# Shaping a minibinder against a nucleoside diphosphate kinase-like protein

The starting design is a 78-residue minibinder that rests its first two helices against a nucleoside diphosphate kinase-like domain-containing protein from Spirurina.

Target sequence: MLSLTFAMIKPEAVAVPYITKVIWDEILANNLEIVGAKRICMNREVAEKLYSVHERKFFYDRLIQHIISGPVIVMKLGCITGNAIERWRALMGPSKMLRTLQLQNSSSLRARFALSDTRNLVHGADSQQTANYELSLFAPYPKIHLQNMLPKMNRCVALSGQKRT

Starting binder sequence: NEELIYNAVAFVKWLFKYAKEYKDDPDEDDEDFPEEISRLVNRFIKYLKKNFPDDKDLLSTIIKFILRVLEILIALGI

Backbone model:
Amino acid sequence: MLSLTFAMIKPEAVAVPYITKVIWDEILANNLEIVGAKRICMNREVAEKLYSVHERKFFYDRLIQHIISGPVIVMKLGCITGNAIERWRALMGPSKMLRTLQLQNSSSLRARFALSDTRNLVHGADSQQTANYELSLFAPYPKIHLQNMLPKMNRCVALSGQKRT
Amino acid sequence: NEELIYNAVAFVKWLFKYAKEYKDDPDEDDEDFPEEISRLVNRFIKYLKKNFPDDKDLLSTIIKFILRVLEILIALGI
């Protein structure tokens, strides 16, 4: 049975094709499958559902404003053996103490590319119950290639058979 | 070559944000900043060389520009 989790690439990473490509390649290199993905601009209502556990925290409005500020890539990740939630969270790295952890663990995505503890590149579910809920928020998850996730460029538009609205 | 320019501009914009967040972090040791930001730049340069091998003249110009930005960021500590 395929273990499944929800994953998201946040706006600061989606804006940079290099960082998006590294994240995508690292997921595949770490025995995770991208079952489906899409690039979306999240509205405030959905963002509030995603982050409802933080509703009463002082940083909540800042978090919501950040996540709706630009496109994100939402993903259904799977793995055949092991736990997708644990693998993705291990690859992401811890969400706090960023700069200390950069000195101790340079291999995780956050240690390499996160801007701060709050602008921390990626999101992942912390339990199967949370994963199932978060997956339901963004269904469906079409199977598409990385090239369709990157910001459009004149070169990509010139190859028009590869991009659909 | 439009894709190369886009990648370079996006990375440089991100690099300034990285530097600002690094310096604004109260737990951060400024002595590590030159090493960390140099690693990020070097990895990006390798990415550009791998993904844009046919744009050698423009690539060389962009790499020189990125290395100049790196020098400025280290000197200013932004």
């Amino acid at each position: 049975m395929l273990s499944l989790t929800f994953a998201m690439i946040k706006p600061e990473a989606v804006a940079v094709p290099y960082i998006t490509k590294v994240i995508w390649d690292e997921i595949l290199a770490n025995n995770l499958e991208i079952v489906g993905a899409k690039r979306i601009c999240m509205n405030r209502e959905v963002a509030e559902k995603l982050y409802s556990v933080h509703e009463r925290k002082f940083f909540y409005d800042r978090l919501i404003q950040h996540i709706i500020s630009g496109p994100v890539i939402v993903m259904k990740l799977g793995c055949i053996t092991g736990n997708a939630i644990e693998r993705w969270r291990a690859l992401m790295g811890p969400s706090k103490m960023l700069r200390t952890l950069q000195l101790q663990n340079s291999s995780s995505l956050r240690a390499r590319f996160a801007l701060s503890d709050t602008r921390n590149l990626v999101h992942g579910a912390d339990s199967q119950q949370t994963a199932n809920y978060e997956l339901s928020l963004f269904a469906p998850y079409p199977k598409i290639h990385l090239q369709n996730m990157l910001p459009k460029m004149n070169r990509c538009v010139a190859l028009s058979g590869q991009k659909r609205t | 070559n439009e894709e190369l320019i886009y990648n370079a501009v996006a990375f440089v914009k991100w690099l300034f944000k990285y530097a600002k967040e690094y310096k604004d972090d109260p737990d951060e040791d400024d002595e590590d900043f030159p090493e960390e930001i140099s690693r990020l730049v070097n990895r990006f340069i390798k990415y550009l060389k791998k993904n844009f091998p046919d744009d050698k003249d423009l690539l060389s110009t962009i790499i020189k520009f990125i290395l100049r930005v790196l020098e400025i960021l280290i000197a200013l500590g932004i």

On the binder's first helix, Tyr6 and Asn7 meet target Pro17, while Trp14 lies against target Val16, Ile19, Phe113 and Leu115. Binder Phe11, Phe44 and Tyr47 gather around target Tyr18, and a loop reaches target Arg99.

All structures and binding effects here are computed from models, not measured. Each candidate changes the binder and is compared with the best design so far.

## Aspartate 32 to glutamate

Would you expect aspartate 32 to glutamate to loosen the binder's hold? Yes, the predicted hold loosens.

Asp32, on the second helix, rests against target Leu103. Glutamate keeps the charge and reaches farther, but the model finds no reliable placement for it, leaving the cause unclear. Asp32 stays.

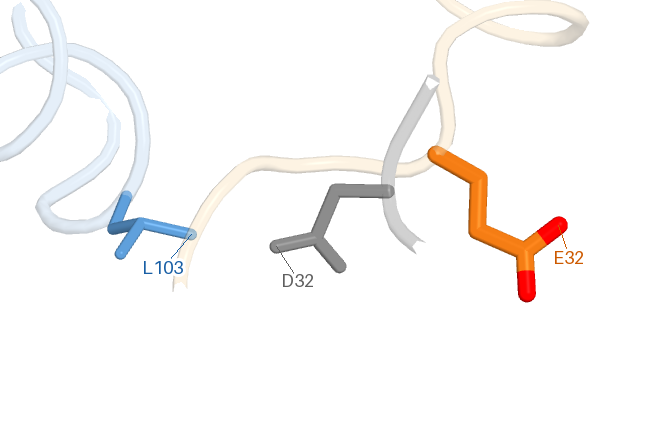
Aspartate 32 to glutamate near target Leu103, with the old side chain gray, the new one orange and target residues blue. Throughout, dashed lines are the polar contacts of just the one model drawn; the text follows the consensus of the predictions, so the two can differ.

## Valine 12 to serine

Does valine 12 to serine make a better or a worse binder? A worse one, by prediction.

Val12, on the first helix, has no lasting contact with the target, and the serine version yields no dependable pose. A small polar side chain may support the binder's own fold less well. Val12 stays.

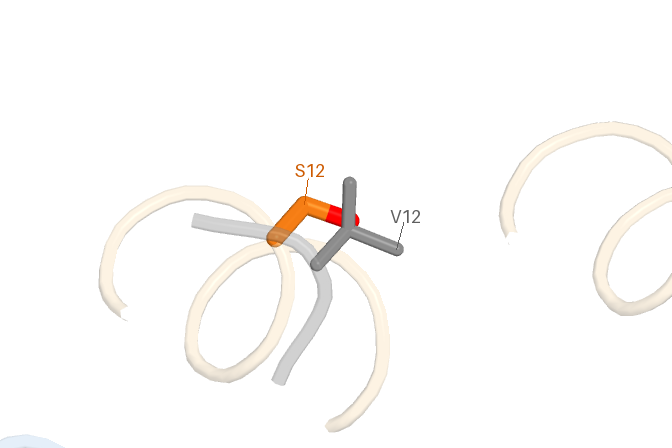
Valine 12 to serine, with no target residue close enough to draw.

## Arginine 43 to aspartate

If arginine 43 to aspartate were the only difference, would binding remain the same? No, it is predicted to increase.

Arg43, on the second helix, sits near the equally positive target Arg112. Aspartate only grazes target Tyr18, so the gain probably comes from removing repulsion. It comes even as binder Tyr6 loses target Met153 and binder Ala10 loses target Val16. Asp43 carries forward.

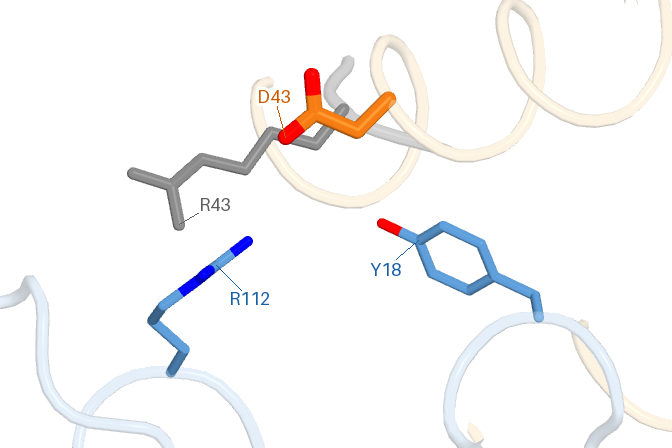
Arginine 43 to aspartate, with target Tyr18 and Arg112.

## Lysine 17 to asparagine

Would the candidate with lysine 17 to asparagine bind better or worse? Better, in the model.

Lys17, on the first helix, brushes target Leu115; asparagine brushes both Leu115 and Arg119. Shedding a positive charge near that arginine may help. Elsewhere, binder Ala10 regains target Val16, while binder Glu28 loses its salt bridge to target Arg99. Asn17 is kept.

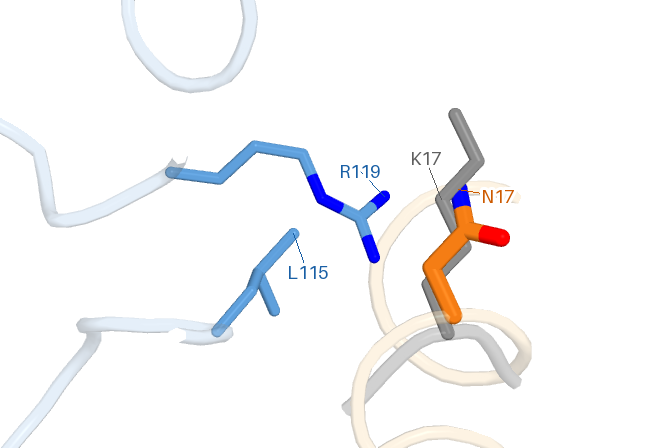
Lysine 17 to asparagine, with target Leu115 and Arg119.

## Glutamate 36 to arginine

Should glutamate 36 to arginine loosen the grip on the target? No, the computed grip tightens.

Glu36, on the second helix, makes no persistent target contact. The longer arginine just reaches target Gln102 and Ala111, though such light touches hardly explain the gain. Arg36 carries forward.

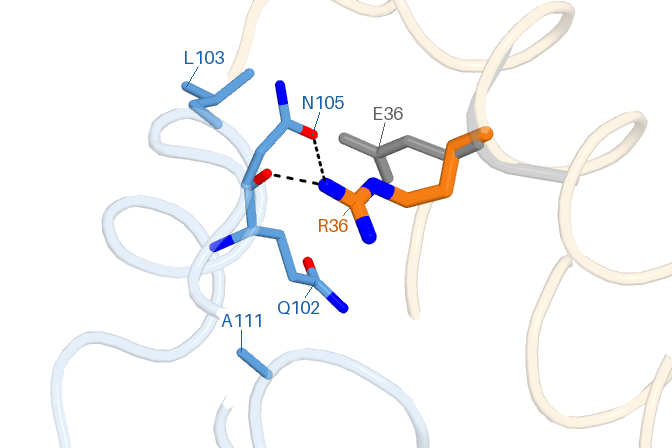
Glutamate 36 to arginine, with target Gln102, Leu103, Asn105 and Ala111.

## Tyrosine 18 to valine and glutamate 21 to isoleucine

Do tyrosine 18 to valine and glutamate 21 to isoleucine together make a better or a worse binder? The prediction is a far worse one.

Both first-helix residues lie against target Leu115, and Glu21 by now forms a salt bridge with target Arg119. Valine scarcely reaches Leu115, while isoleucine keeps that contact but cannot pair with a charge. Binder Leu40 also loses target Phe113. Either change could be responsible, and neither is kept.

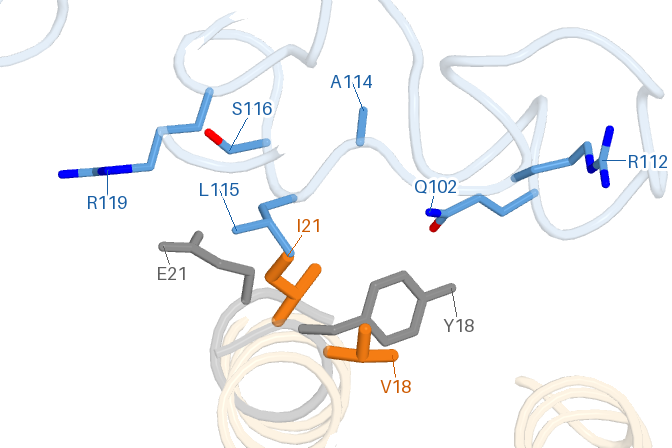
Tyrosine 18 to valine and glutamate 21 to isoleucine, with nearby target residues including Leu115 and Arg119.

## Tyrosine 47 to arginine

With tyrosine 47 to arginine as the sole change, would binding hold steady? No, modelled binding falls sharply.

Tyr47, on the second helix, presses against target Tyr18 and Lys21. Arginine keeps Tyr18, trades Lys21 for Val22 and forms a salt bridge with target Asp25, while binder Tyr6 regains target Met153. These additions apparently cannot replace a broad aromatic ring. Tyr47 stays.

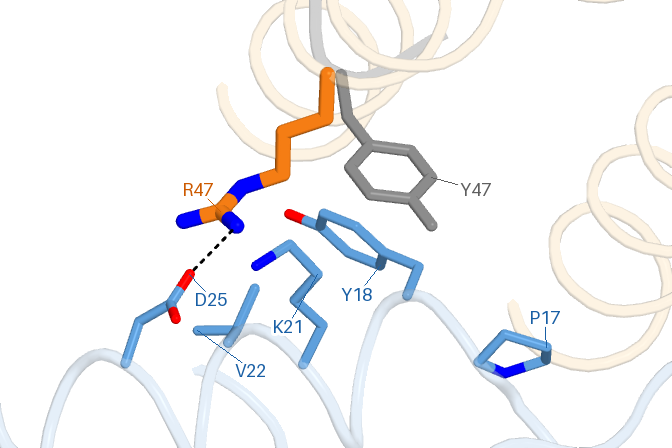
Tyrosine 47 to arginine, with target Pro17, Tyr18, Lys21, Val22 and Asp25.

## Phenylalanine 44 to isoleucine

Would the phenylalanine 44 to isoleucine candidate bind better or worse? It is expected to bind much worse.

Phe44, on the second helix, sits against target Tyr18. Isoleucine is also hydrophobic, but shorter and branched, and no trustworthy pose emerges. The site may need a flat ring. The change is dropped.

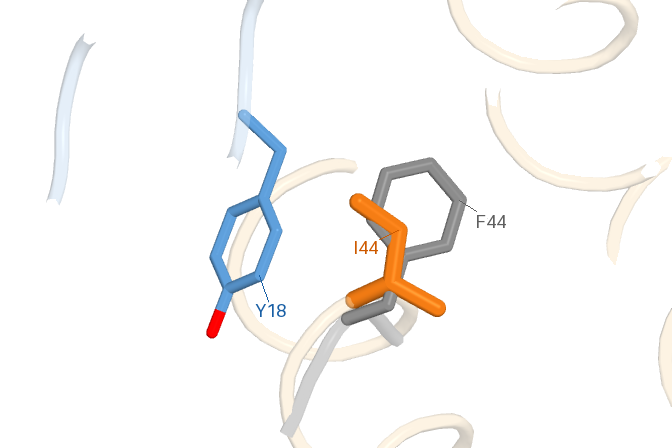
Phenylalanine 44 to isoleucine, beside target Tyr18.

## Tyrosine 6 to phenylalanine and phenylalanine 11 to tyrosine

Would you expect tyrosine 6 to phenylalanine plus phenylalanine 11 to tyrosine to weaken the hold? No, the predicted hold is about the same.

Both first-helix positions remain aromatic. Position 6 keeps target Pro17 and Pro151 and adds Asn154; position 11 keeps target Tyr18 and adds Val16 and Ile19. The wider contact brings no clear benefit, and neither change is adopted.

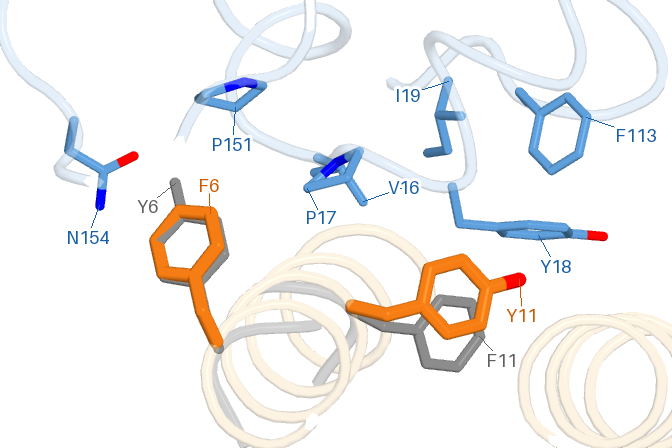
Tyrosine 6 to phenylalanine and phenylalanine 11 to tyrosine, with target residues including Pro17, Tyr18 and Pro151.

## Tyrosine 22 to phenylalanine and phenylalanine 44 to tyrosine

Is the binder better or worse with tyrosine 22 to phenylalanine and phenylalanine 44 to tyrosine? Better, according to the prediction.

Tyr22, on the first helix, leans on target Arg99, whereas phenylalanine has no stable target contact. Tyr44 keeps a ring against target Tyr18, consistent with an aromatic preference there. Binder Ala10 loses target Val16. The contacts neither explain the gain nor show which change supplies it. Both carry forward.

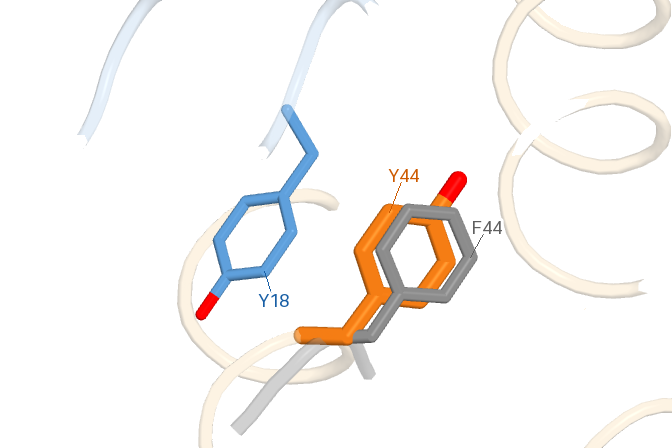
Phenylalanine 44 to tyrosine, beside target Tyr18.

## Glutamate 28 to aspartate and tyrosine 47 to leucine

If glutamate 28 to aspartate and tyrosine 47 to leucine were the only differences, would binding be unchanged? No, computed binding drops steeply.

Glu28, in the loop, only skims target Arg99, while Tyr47 lies against target Tyr18 and Lys21. Neither replacement can be placed with confidence. Losing the ring is a plausible cause, given the arginine result at 47, but the shorter acid may contribute. Both changes are dropped.

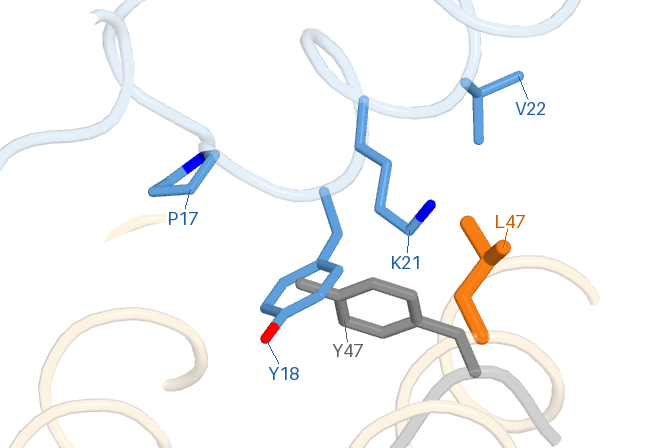
Tyrosine 47 to leucine, with target Pro17, Tyr18, Lys21 and Val22.

## Tyrosine 6 to aspartate

Would tyrosine 6 to aspartate give stronger or weaker binding? Neither; the prediction is about level.

Tyr6 rests on target Pro17 and Pro151, and aspartate keeps no regular target contact. This packing near the start of the helix therefore seems dispensable. With nothing gained, Tyr6 stays.

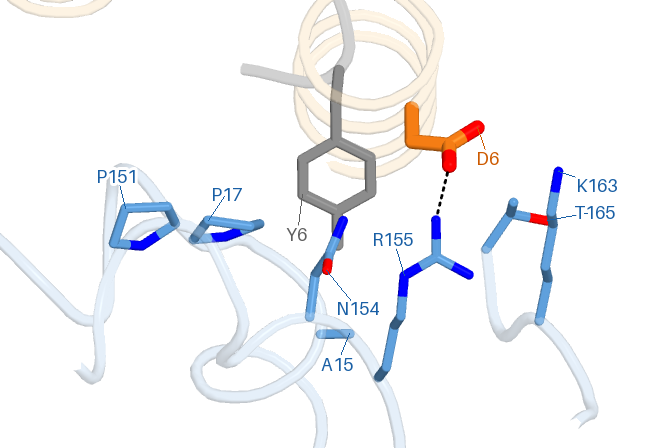
Tyrosine 6 to aspartate, with target residues including Pro17, Pro151 and Asn154.

## Glutamate 21 to aspartate

Should glutamate 21 to aspartate slacken the binder's grip? Yes, the modelled grip is far looser.

Glu21 lies against target Leu115 and Arg119 and pairs with the arginine's charge. Aspartate keeps Leu115 and the salt bridge but loses the packing against Arg119. Reach appears to matter as well as charge, so Glu21 stays.

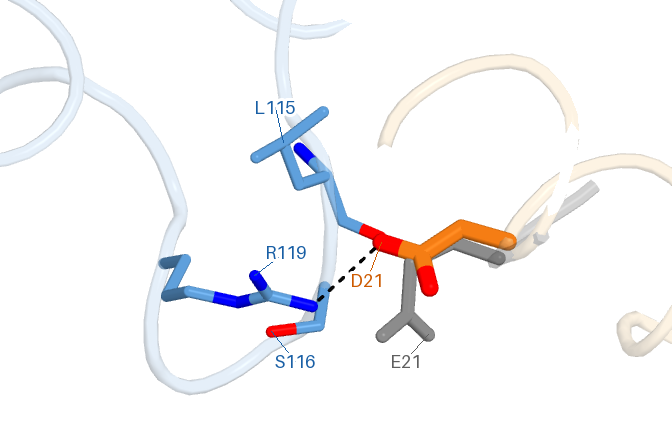
Glutamate 21 to aspartate, with target Leu115, Ser116 and Arg119.

## Aspartate 43 to phenylalanine

Does aspartate 43 to phenylalanine leave a better or a worse binder? A much worse one is predicted.

Asp43 lightly touches target Tyr18, and phenylalanine gives no convincing pose. Since aspartate also outdoes arginine, this position may favor a small, negative side chain. Asp43 stays.

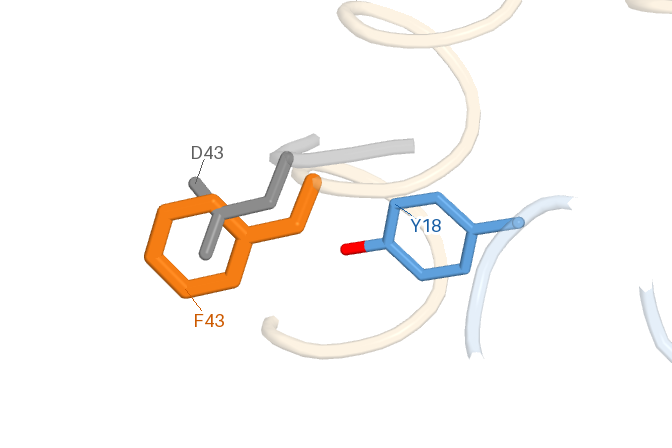
Aspartate 43 to phenylalanine, beside target Tyr18.

## Leucine 40 to phenylalanine

With only leucine 40 to phenylalanine changed, would binding stay the same? No, it is expected to fall substantially.

Leu40, on the second helix, meets target Phe113, and so does phenylalanine. The contacts do not explain the loss, though the bulkier ring may fit poorly. Leu40 stays.

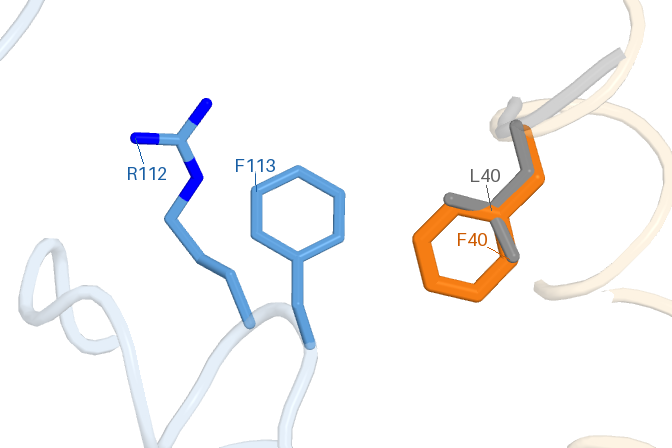
Leucine 40 to phenylalanine, with target Arg112 and Phe113.

## The resulting design

The best design overall carries Asn17, Phe22, Arg36, Asp43 and Tyr44. It is predicted to bind far better than the start, with a confidently modelled interface.

Final binder sequence: NEELIYNAVAFVKWLFNYAKEFKDDPDEDDEDFPERISRLVNDYIKYLKKNFPDDKDLLSTIIKFILRVLEILIALGI

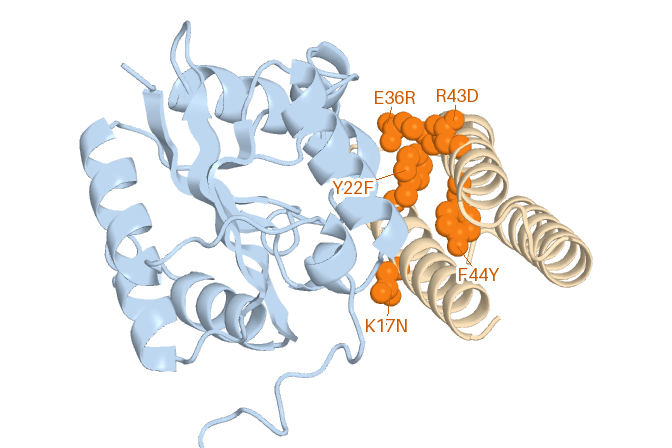
The final complex, with the target pale blue, the binder pale orange and side chains that differ from the start as orange spheres.

## What this target wants

The predictions favor aromatic rings at binder positions 44 and 47 against target Tyr18, which binder Phe11 also meets. Binder Trp14, never varied, spans the hydrophobic patch of target Val16, Ile19, Phe113 and Leu115. Beside it, the models favor leucine at 40 against target Phe113 and glutamate at 21 reaching target Arg119. Binder Tyr18 rests on target Leu115, though its role is not tested alone.

Around the edges, the predictions favor aspartate at 43, asparagine at 17 and aspartate at 32, which ends in a salt bridge with target Arg99. Removing positive charge near target arginines seems useful, but is no fixed rule: the favored binder Arg36 ends up close to target Arg99. Position 6 appears tolerant.

The models argue against losing the rings at 44 and 47, shortening the acid at 21 or lengthening it at 32, placing phenylalanine at 40 or 43, and replacing binder Val12 with serine.